# A nanobody against a Staufen RNA-binding domain

The starting design is a 124-residue nanobody that lies across the β-sheet of its target, a double-stranded RNA-binding domain of Drosophila melanogaster Staufen.

Target sequence: SPISQVHEIGIKRNMTVHFKVLREEGPAHMKNFITACIVGSIVTEGEGNGKKVSKKRAAEKMLVELQK

Starting design: QVQLQESGGGLVQAGGSLRLSCTTSGRTSSINILSWFRQAPGEEREFVGAIIVSAGVTYYADSVKGRFTISRDNAKNTFYLQMNSLKTEDTAVYYCAADVSRRGGSNEDGYDYWGQGTQVTVSS

Predicted starting complex, target first:
């Protein structure tokens, strides 16, 4: 999974990985979530209809950043 | 152990501006994320915006994007919320909250420290 891959890279490069749900919006049955992925000074964010989806999307963007 | 103190709230006319301050003390270098929230009576607390300290990157709720700006003065251990083009629906108690460094895991959903809040009232 993208989340696991980010953690693995963090371990290999000795970098701390953090995920943070920044906000929740909308009614309970239609909540939209924004989650940040933070690796060192690099930050990405993902949006989704669940915390897991938003976290996964943040991790996907982070994998792109970590490969540059 | 971090202490947070909001200030700068008050009464302002719609269309006006106000700058809130969040003065931090204690182990302020441990702050990873500084966020602003607001709560009107009878309503749930609402996210306003955040700054990720290590990167200087900011995020905002859609309702305030383009009108509110988060900044910091590291020398004064103070974060700011600049509020422009204020609307009556911005009326609320505004809080700052800090997520701090920890060993052994991360707190994905919550904040470790909160201020007491400062009232902002926007009149028409």

All structures and binding effects described here are computed, and none is measured. Residues are numbered sequentially along each chain, without an antibody numbering scheme.

The binder's CDR2 loop covers target I38, V43 and E45, while its framework meets target L22 and R23. CDR3 gathers around target K20, pairs with the backbone of target V21, and reaches target K51 and K55 on a helix. Each candidate mutates the incumbent, the best design so far.

## The sheet face and the helix lysines

Problem 1. Binder I52 rests on target I38 and V43, and binder Y59 on target L22, V43 and E45. Binder E108 touches target F19, pairs with V21's backbone and salt-bridges K55. Would the binder bind better or worse after I52→F + Y59→N + E108→V?

Solution. Far worse, by prediction, so the starting design stays. No reliable pose emerges, and the loss cannot be assigned to any one mutation.

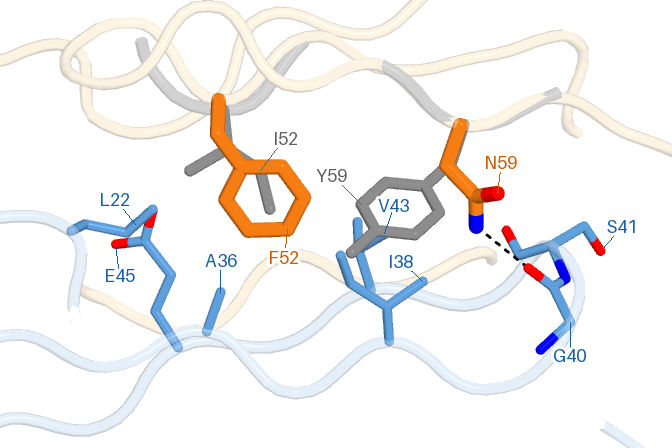
Y59→N and I52→F near target L22, I38, V43 and E45, with the old binder overlaid on the new pose, old side chains gray, new ones orange and target residues blue. The close-ups each come from a single predicted structure, whose polar contacts are dashed; only those that persist from model to model count as bonds in the text.

Problem 2. Binder Y111 lies against target K20. Would you expect Y111→V to help the binder engage the target?

Solution. No, predicted engagement seems unaffected, and the incumbent stays. Valine only grazes target K20, and some framework contacts with target L22 and R23 disappear. The ring appears dispensable here.

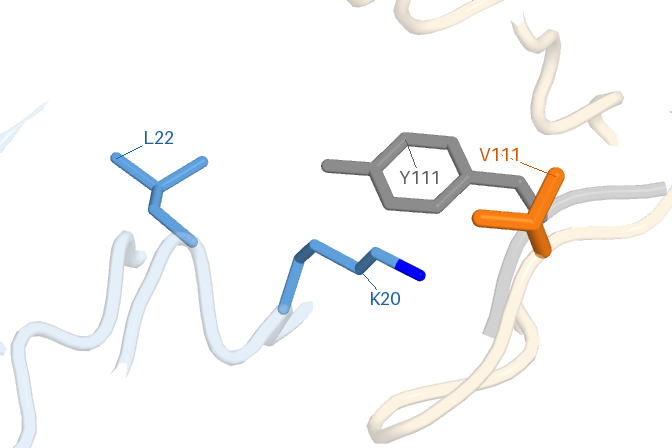
Y111→V beside target K20 and L22.

Problem 3. Binder Y59 touches target L22, V43 and E45, binder N107's backbone hydrogen-bonds to target K20, and binder D109 salt-bridges target K51. Would Y59→W + N107→Q + D109→M make binding weaker or stronger?

Solution. Weaker, the prediction says, and the candidate is dropped. In a shifted pose, tryptophan meets target I38 and V43, glutamine keeps the backbone bond, and methionine touches target V21, E24 and K51. The lost salt bridge or the bulkier ring could be responsible.

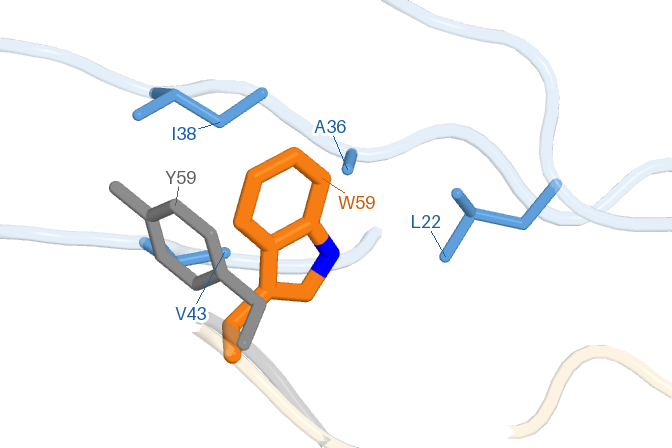
Y59→W near target L22, I38 and V43, with the old binder overlaid on the new pose.

Problem 4. Binder A55 touches target S41, while binder N107 and D109 hold target K20 and K51, respectively. In which direction, if any, does A55→V + N107→W + D109→E move binding?

Solution. No directional change is predicted, so the incumbent stands. All three contacts survive, and glutamate also leans on target V21 and K51. The tolerance plausibly arises because position 107 bonds through its backbone and position 109 keeps its charge.

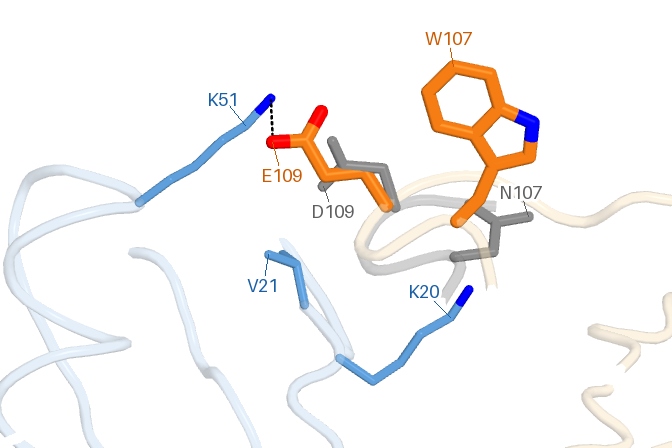
D109→E and N107→W with target K20, V21 and K51.

Problem 5. Binder E108 contacts target F19, V21 and K55. Would the binder bind better or worse after E108→D?

Solution. Worse, as modelled, and glutamate stays. Aspartate keeps the backbone pairing and salt bridge but leaves target F19, and binder N107 loses its bond to target K20. Being one carbon shorter may cost it useful packing in this setting.

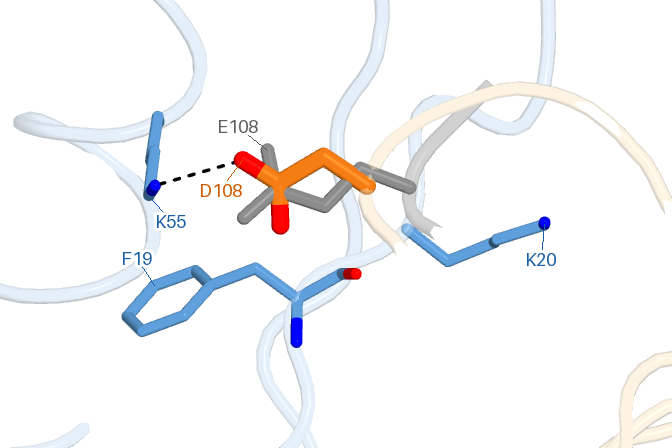
E108→D with target F19, K20 and K55.

Problem 6. Binder V57, in CDR2, has no lasting contact with the target. Would you expect V57→R to help engagement?

Solution. Yes, it is predicted to help, and this candidate becomes the incumbent. Arginine lies along target V43, hydrogen-bonds to its backbone and salt-bridges target E45. Its length and positive charge probably let it use an acidic site beyond valine's reach.

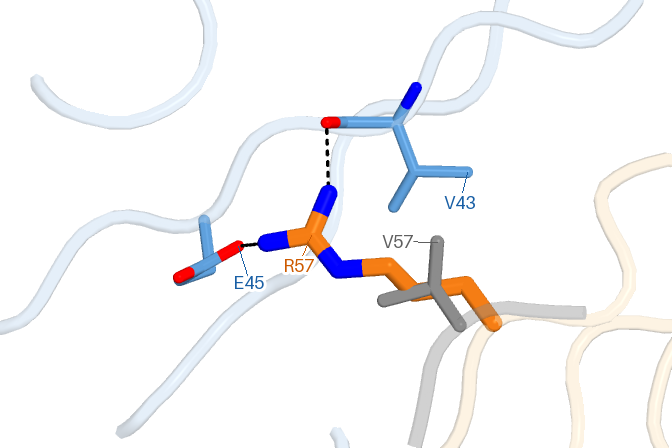
V57→R with target V43 and E45.

## Around target H18, F19 and K20

Problem 7. Binder A55 touches target S41, binder D99 hydrogen-bonds to target H18 and salt-bridges K20, and binder E108 contacts target F19, V21 and K55. Would the A55→V + D99→W + E108→S candidate bind more weakly than the incumbent, or more strongly?

Solution. More weakly, by prediction, so it is set aside. Valine adds target V43 and tryptophan rests on target H18 and K20, but serine scarcely reaches target F19, K20 and V21. Removing two salt bridges may outweigh the new packing, though the effects are not separated.

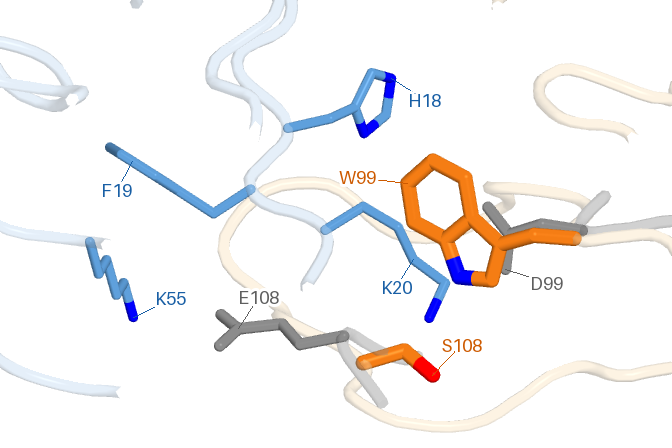
E108→S and D99→W with target H18, F19, K20 and K55.

Problem 8. Binder N107 bonds through its backbone to target K20. Which way, if any, does N107→E move binding?

Solution. Neither way, as computed, and the incumbent remains. The new glutamate takes up target F19, V21 and K55, while binder E108 gives them up. One acid seems simply to stand in for its neighbour.

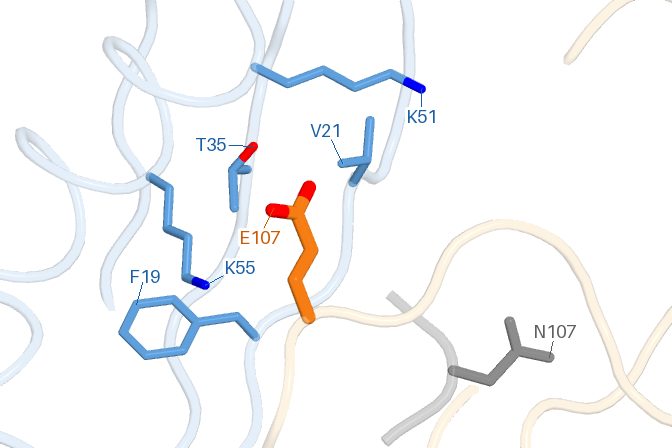
N107→E near target F19, V21 and K55, with the old binder overlaid on the new pose.

Problem 9. Binder N32, in CDR1, only brushes target H18. Would the binder bind better or worse after N32→A?

Solution. Neither: predicted binding is similar, and asparagine stays. Alanine also just brushes target H18, suggesting that there is little here to lose.

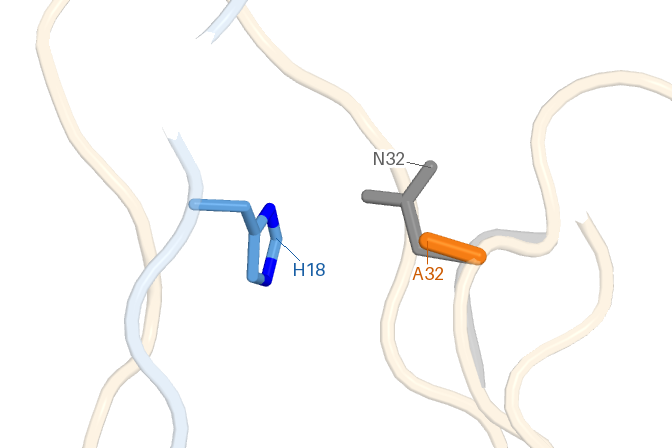
N32→A beside target H18.

Problem 10. With binder R57 in place, binder E108 still contacts target F19, V21 and K55. Would you expect E108→D to help in this background?

Solution. No, modelled engagement is about the same, and the incumbent holds. This time aspartate keeps target F19 as well as the backbone pairing and salt bridge, which may explain why the earlier penalty does not recur.

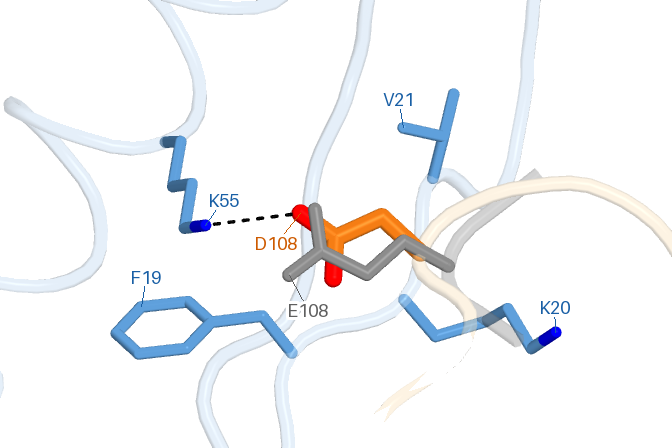
E108→D with target F19, K20, V21 and K55.

Problem 11. Binder E108 offers its carbon stem to target F19 and its charge to target K55. Would E108→W make binding weaker or stronger?

Solution. Weaker, by prediction, so glutamate remains. Tryptophan keeps the backbone pairing and spreads over target F19, V21, T35, K51 and K55, but cannot form the salt bridge. Binder Y59 and D62 also lose polar links to target E45 and R23. The large ring may fit only at a cost elsewhere.

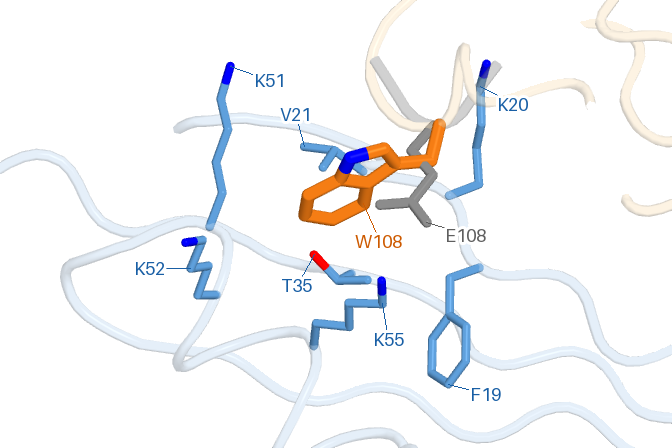
E108→W among target F19, V21, T35, K51 and K55.

Problem 12. Binder N32 grazes target H18, binder I52 rests on target I38 and V43, and binder E108 contacts target F19, V21 and K55. In which direction, if any, does N32→Y + I52→Y + E108→F move binding?

Solution. Upward: predicted binding improves greatly, and all three mutations join R57 in the incumbent. Binder Y32 covers target H18 and I38. Binder Y52 spans target L22, A36, I38, V43 and E45, hydrogen-bonding to the last. Binder F108 keeps the backbone pairing and settles among target F19, K20, V21, T35, K51 and K55. The rings probably bury more nonpolar surface, including the lysines' carbon stems, but this candidate alone cannot divide the credit.

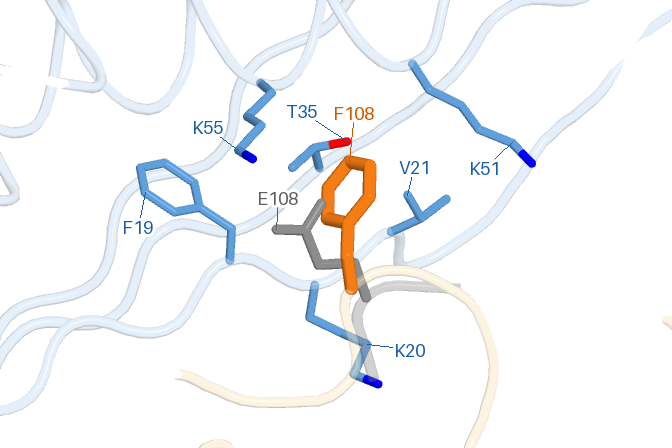
E108→F among target F19, V21, T35, K51 and K55.

## The strand–helix junction and the CDR2 patch

Problem 13. Binder F108 sits between the target strand bearing F19 and V21 and the helix bearing K51 and K55. Would the binder bind better or worse after F108→G?

Solution. Far worse, as modelled, and phenylalanine stays. The binder can no longer be placed with confidence. Glycine removes the ring and loosens the backbone, presumably depriving CDR3 of an anchor.

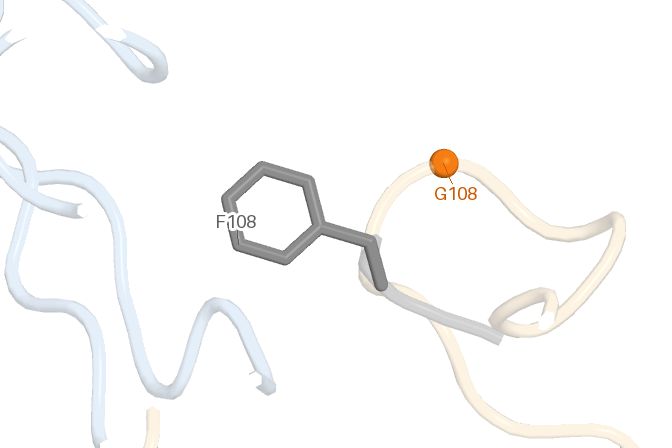
F108→G, with the old binder overlaid on the new pose.

Problem 14. Binder S54 hydrogen-bonds to the backbone of target G40, in a loop. Would you expect S54→N to help engagement?

Solution. Yes, a slight gain is predicted, and the mutation is carried forward. Asparagine keeps that bond and also touches target S41, while binder Y52 loses target L22. The extra reach may account for the small benefit.

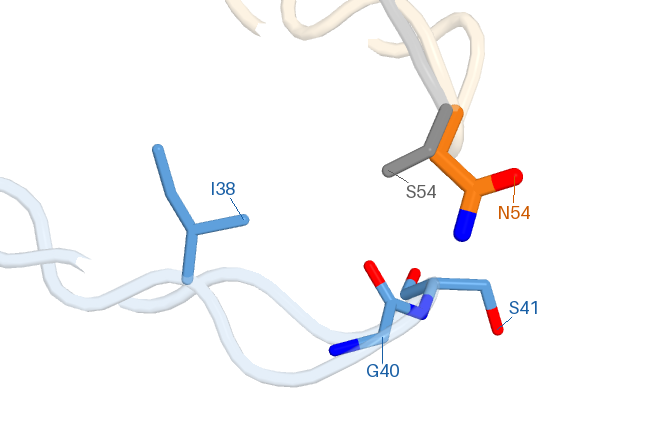
S54→N with target I38, G40 and S41.

Problem 15. Binder Y52 covers target A36, I38, V43 and E45 and hydrogen-bonds to that glutamate. Would Y52→N make binding weaker or stronger?

Solution. Much weaker, by prediction, so tyrosine stays. Asparagine touches only target I38. Binder Y32 also loses target I38, and binder R57 loses its salt bridge to target E45. The ring seems both to cover the sheet and to support neighbouring contacts.

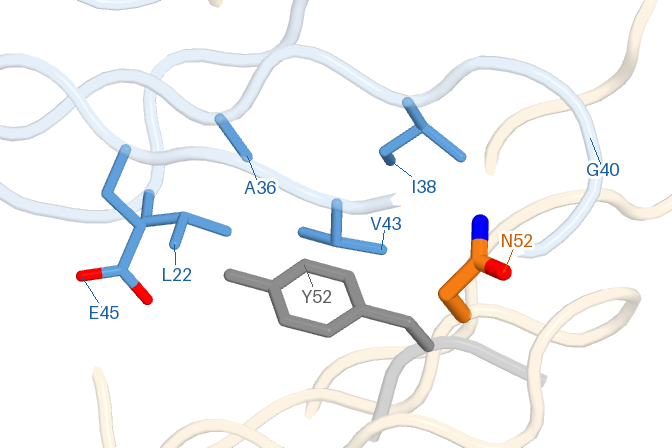
Y52→N with target A36, I38, V43 and E45.

Problem 16. Binder F108 presses on target F19, K20, V21, T35, K51 and K55. Which way, if any, does F108→E, restoring the starting residue, move binding?

Solution. Downward: computed binding deteriorates sharply, and the incumbent stands. The pose shifts, and glutamate finds no stable contact despite its earlier salt bridge. This reversal isolates position 108 and suggests that, in this background, phenylalanine's packing is worth much more than a complementary charge.

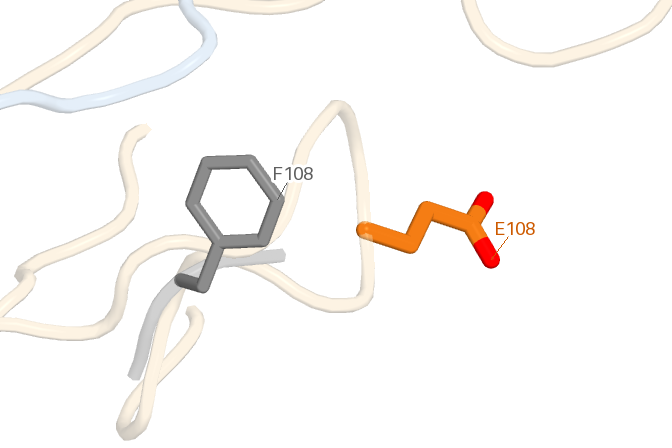
F108→E, with the old binder overlaid on the new pose.

Problem 17. Besides its ring contacts, binder F108 pairs with the backbone of target V21. Would the binder bind better or worse after F108→P?

Solution. Far worse, the prediction says, and the candidate is discarded. There is no dependable pose to inspect. Proline lacks both the aromatic ring and a backbone NH, and it constrains the loop, any of which could contribute.

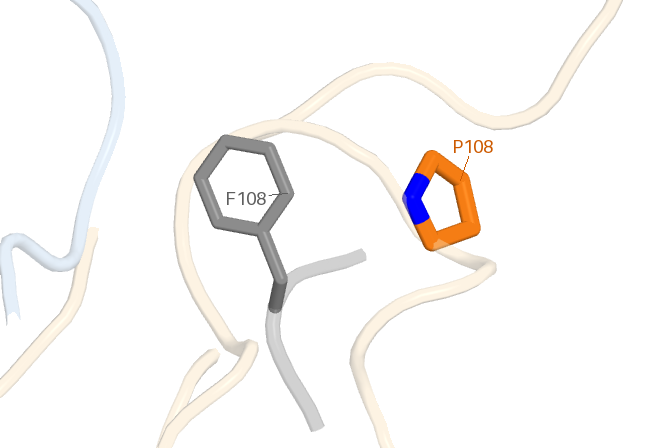
F108→P, with the old binder overlaid on the new pose.

## The whole interface

The best design is candidate 14, which carries N32→Y + I52→Y + S54→N + V57→R + E108→F. It is predicted to bind far better than the start, through a confidently modelled interface.

Final design: QVQLQESGGGLVQAGGSLRLSCTTSGRTSSIYILSWFRQAPGEEREFVGAIYVNAGRTYYADSVKGRFTISRDNAKNTFYLQMNSLKTEDTAVYYCAADVSRRGGSNFDGYDYWGQGTQVTVSS

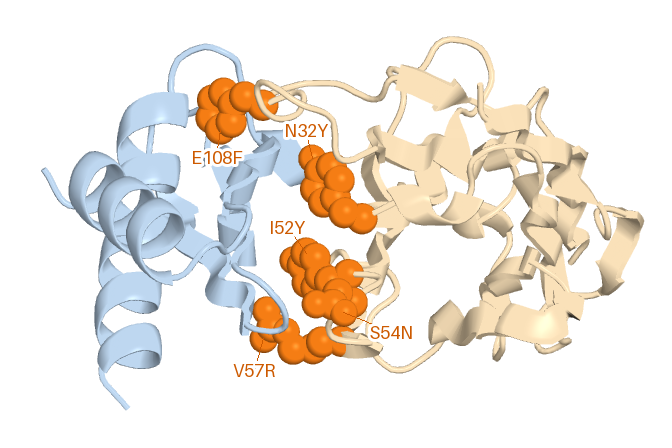
The final complex, with the target pale blue, the binder pale orange and the side chains that differ from the start as orange spheres.

The predictions favor two aromatic anchors on the binder. Phenylalanine at 108 fits between the target's strand and helix while its backbone pairs with target V21. Tyrosine at 52 covers the nonpolar patch of target A36, I38 and V43 and hydrogen-bonds to target E45. A long, positive arginine at binder position 57 helps by reaching the same glutamate, and asparagine at 54 adds a little at the target's G40–S41 loop. Binder Y32 covers target H18 and I38, though its own contribution is never isolated.

Binder D99 and D109 supply negative charges for target K20 and K51. Keeping them looks prudent, although the candidates that lose them and fare worse carry other mutations too. Binder positions 107 and 111 appear more forgiving.

The predictions disfavor trading the tyrosine at 52 for a small polar residue such as asparagine, or the phenylalanine at 108 for glycine, proline or glutamate. Bulk alone is not enough at 108, since tryptophan fares worse than the starting glutamate: this site appears to prefer a single nonpolar aromatic ring.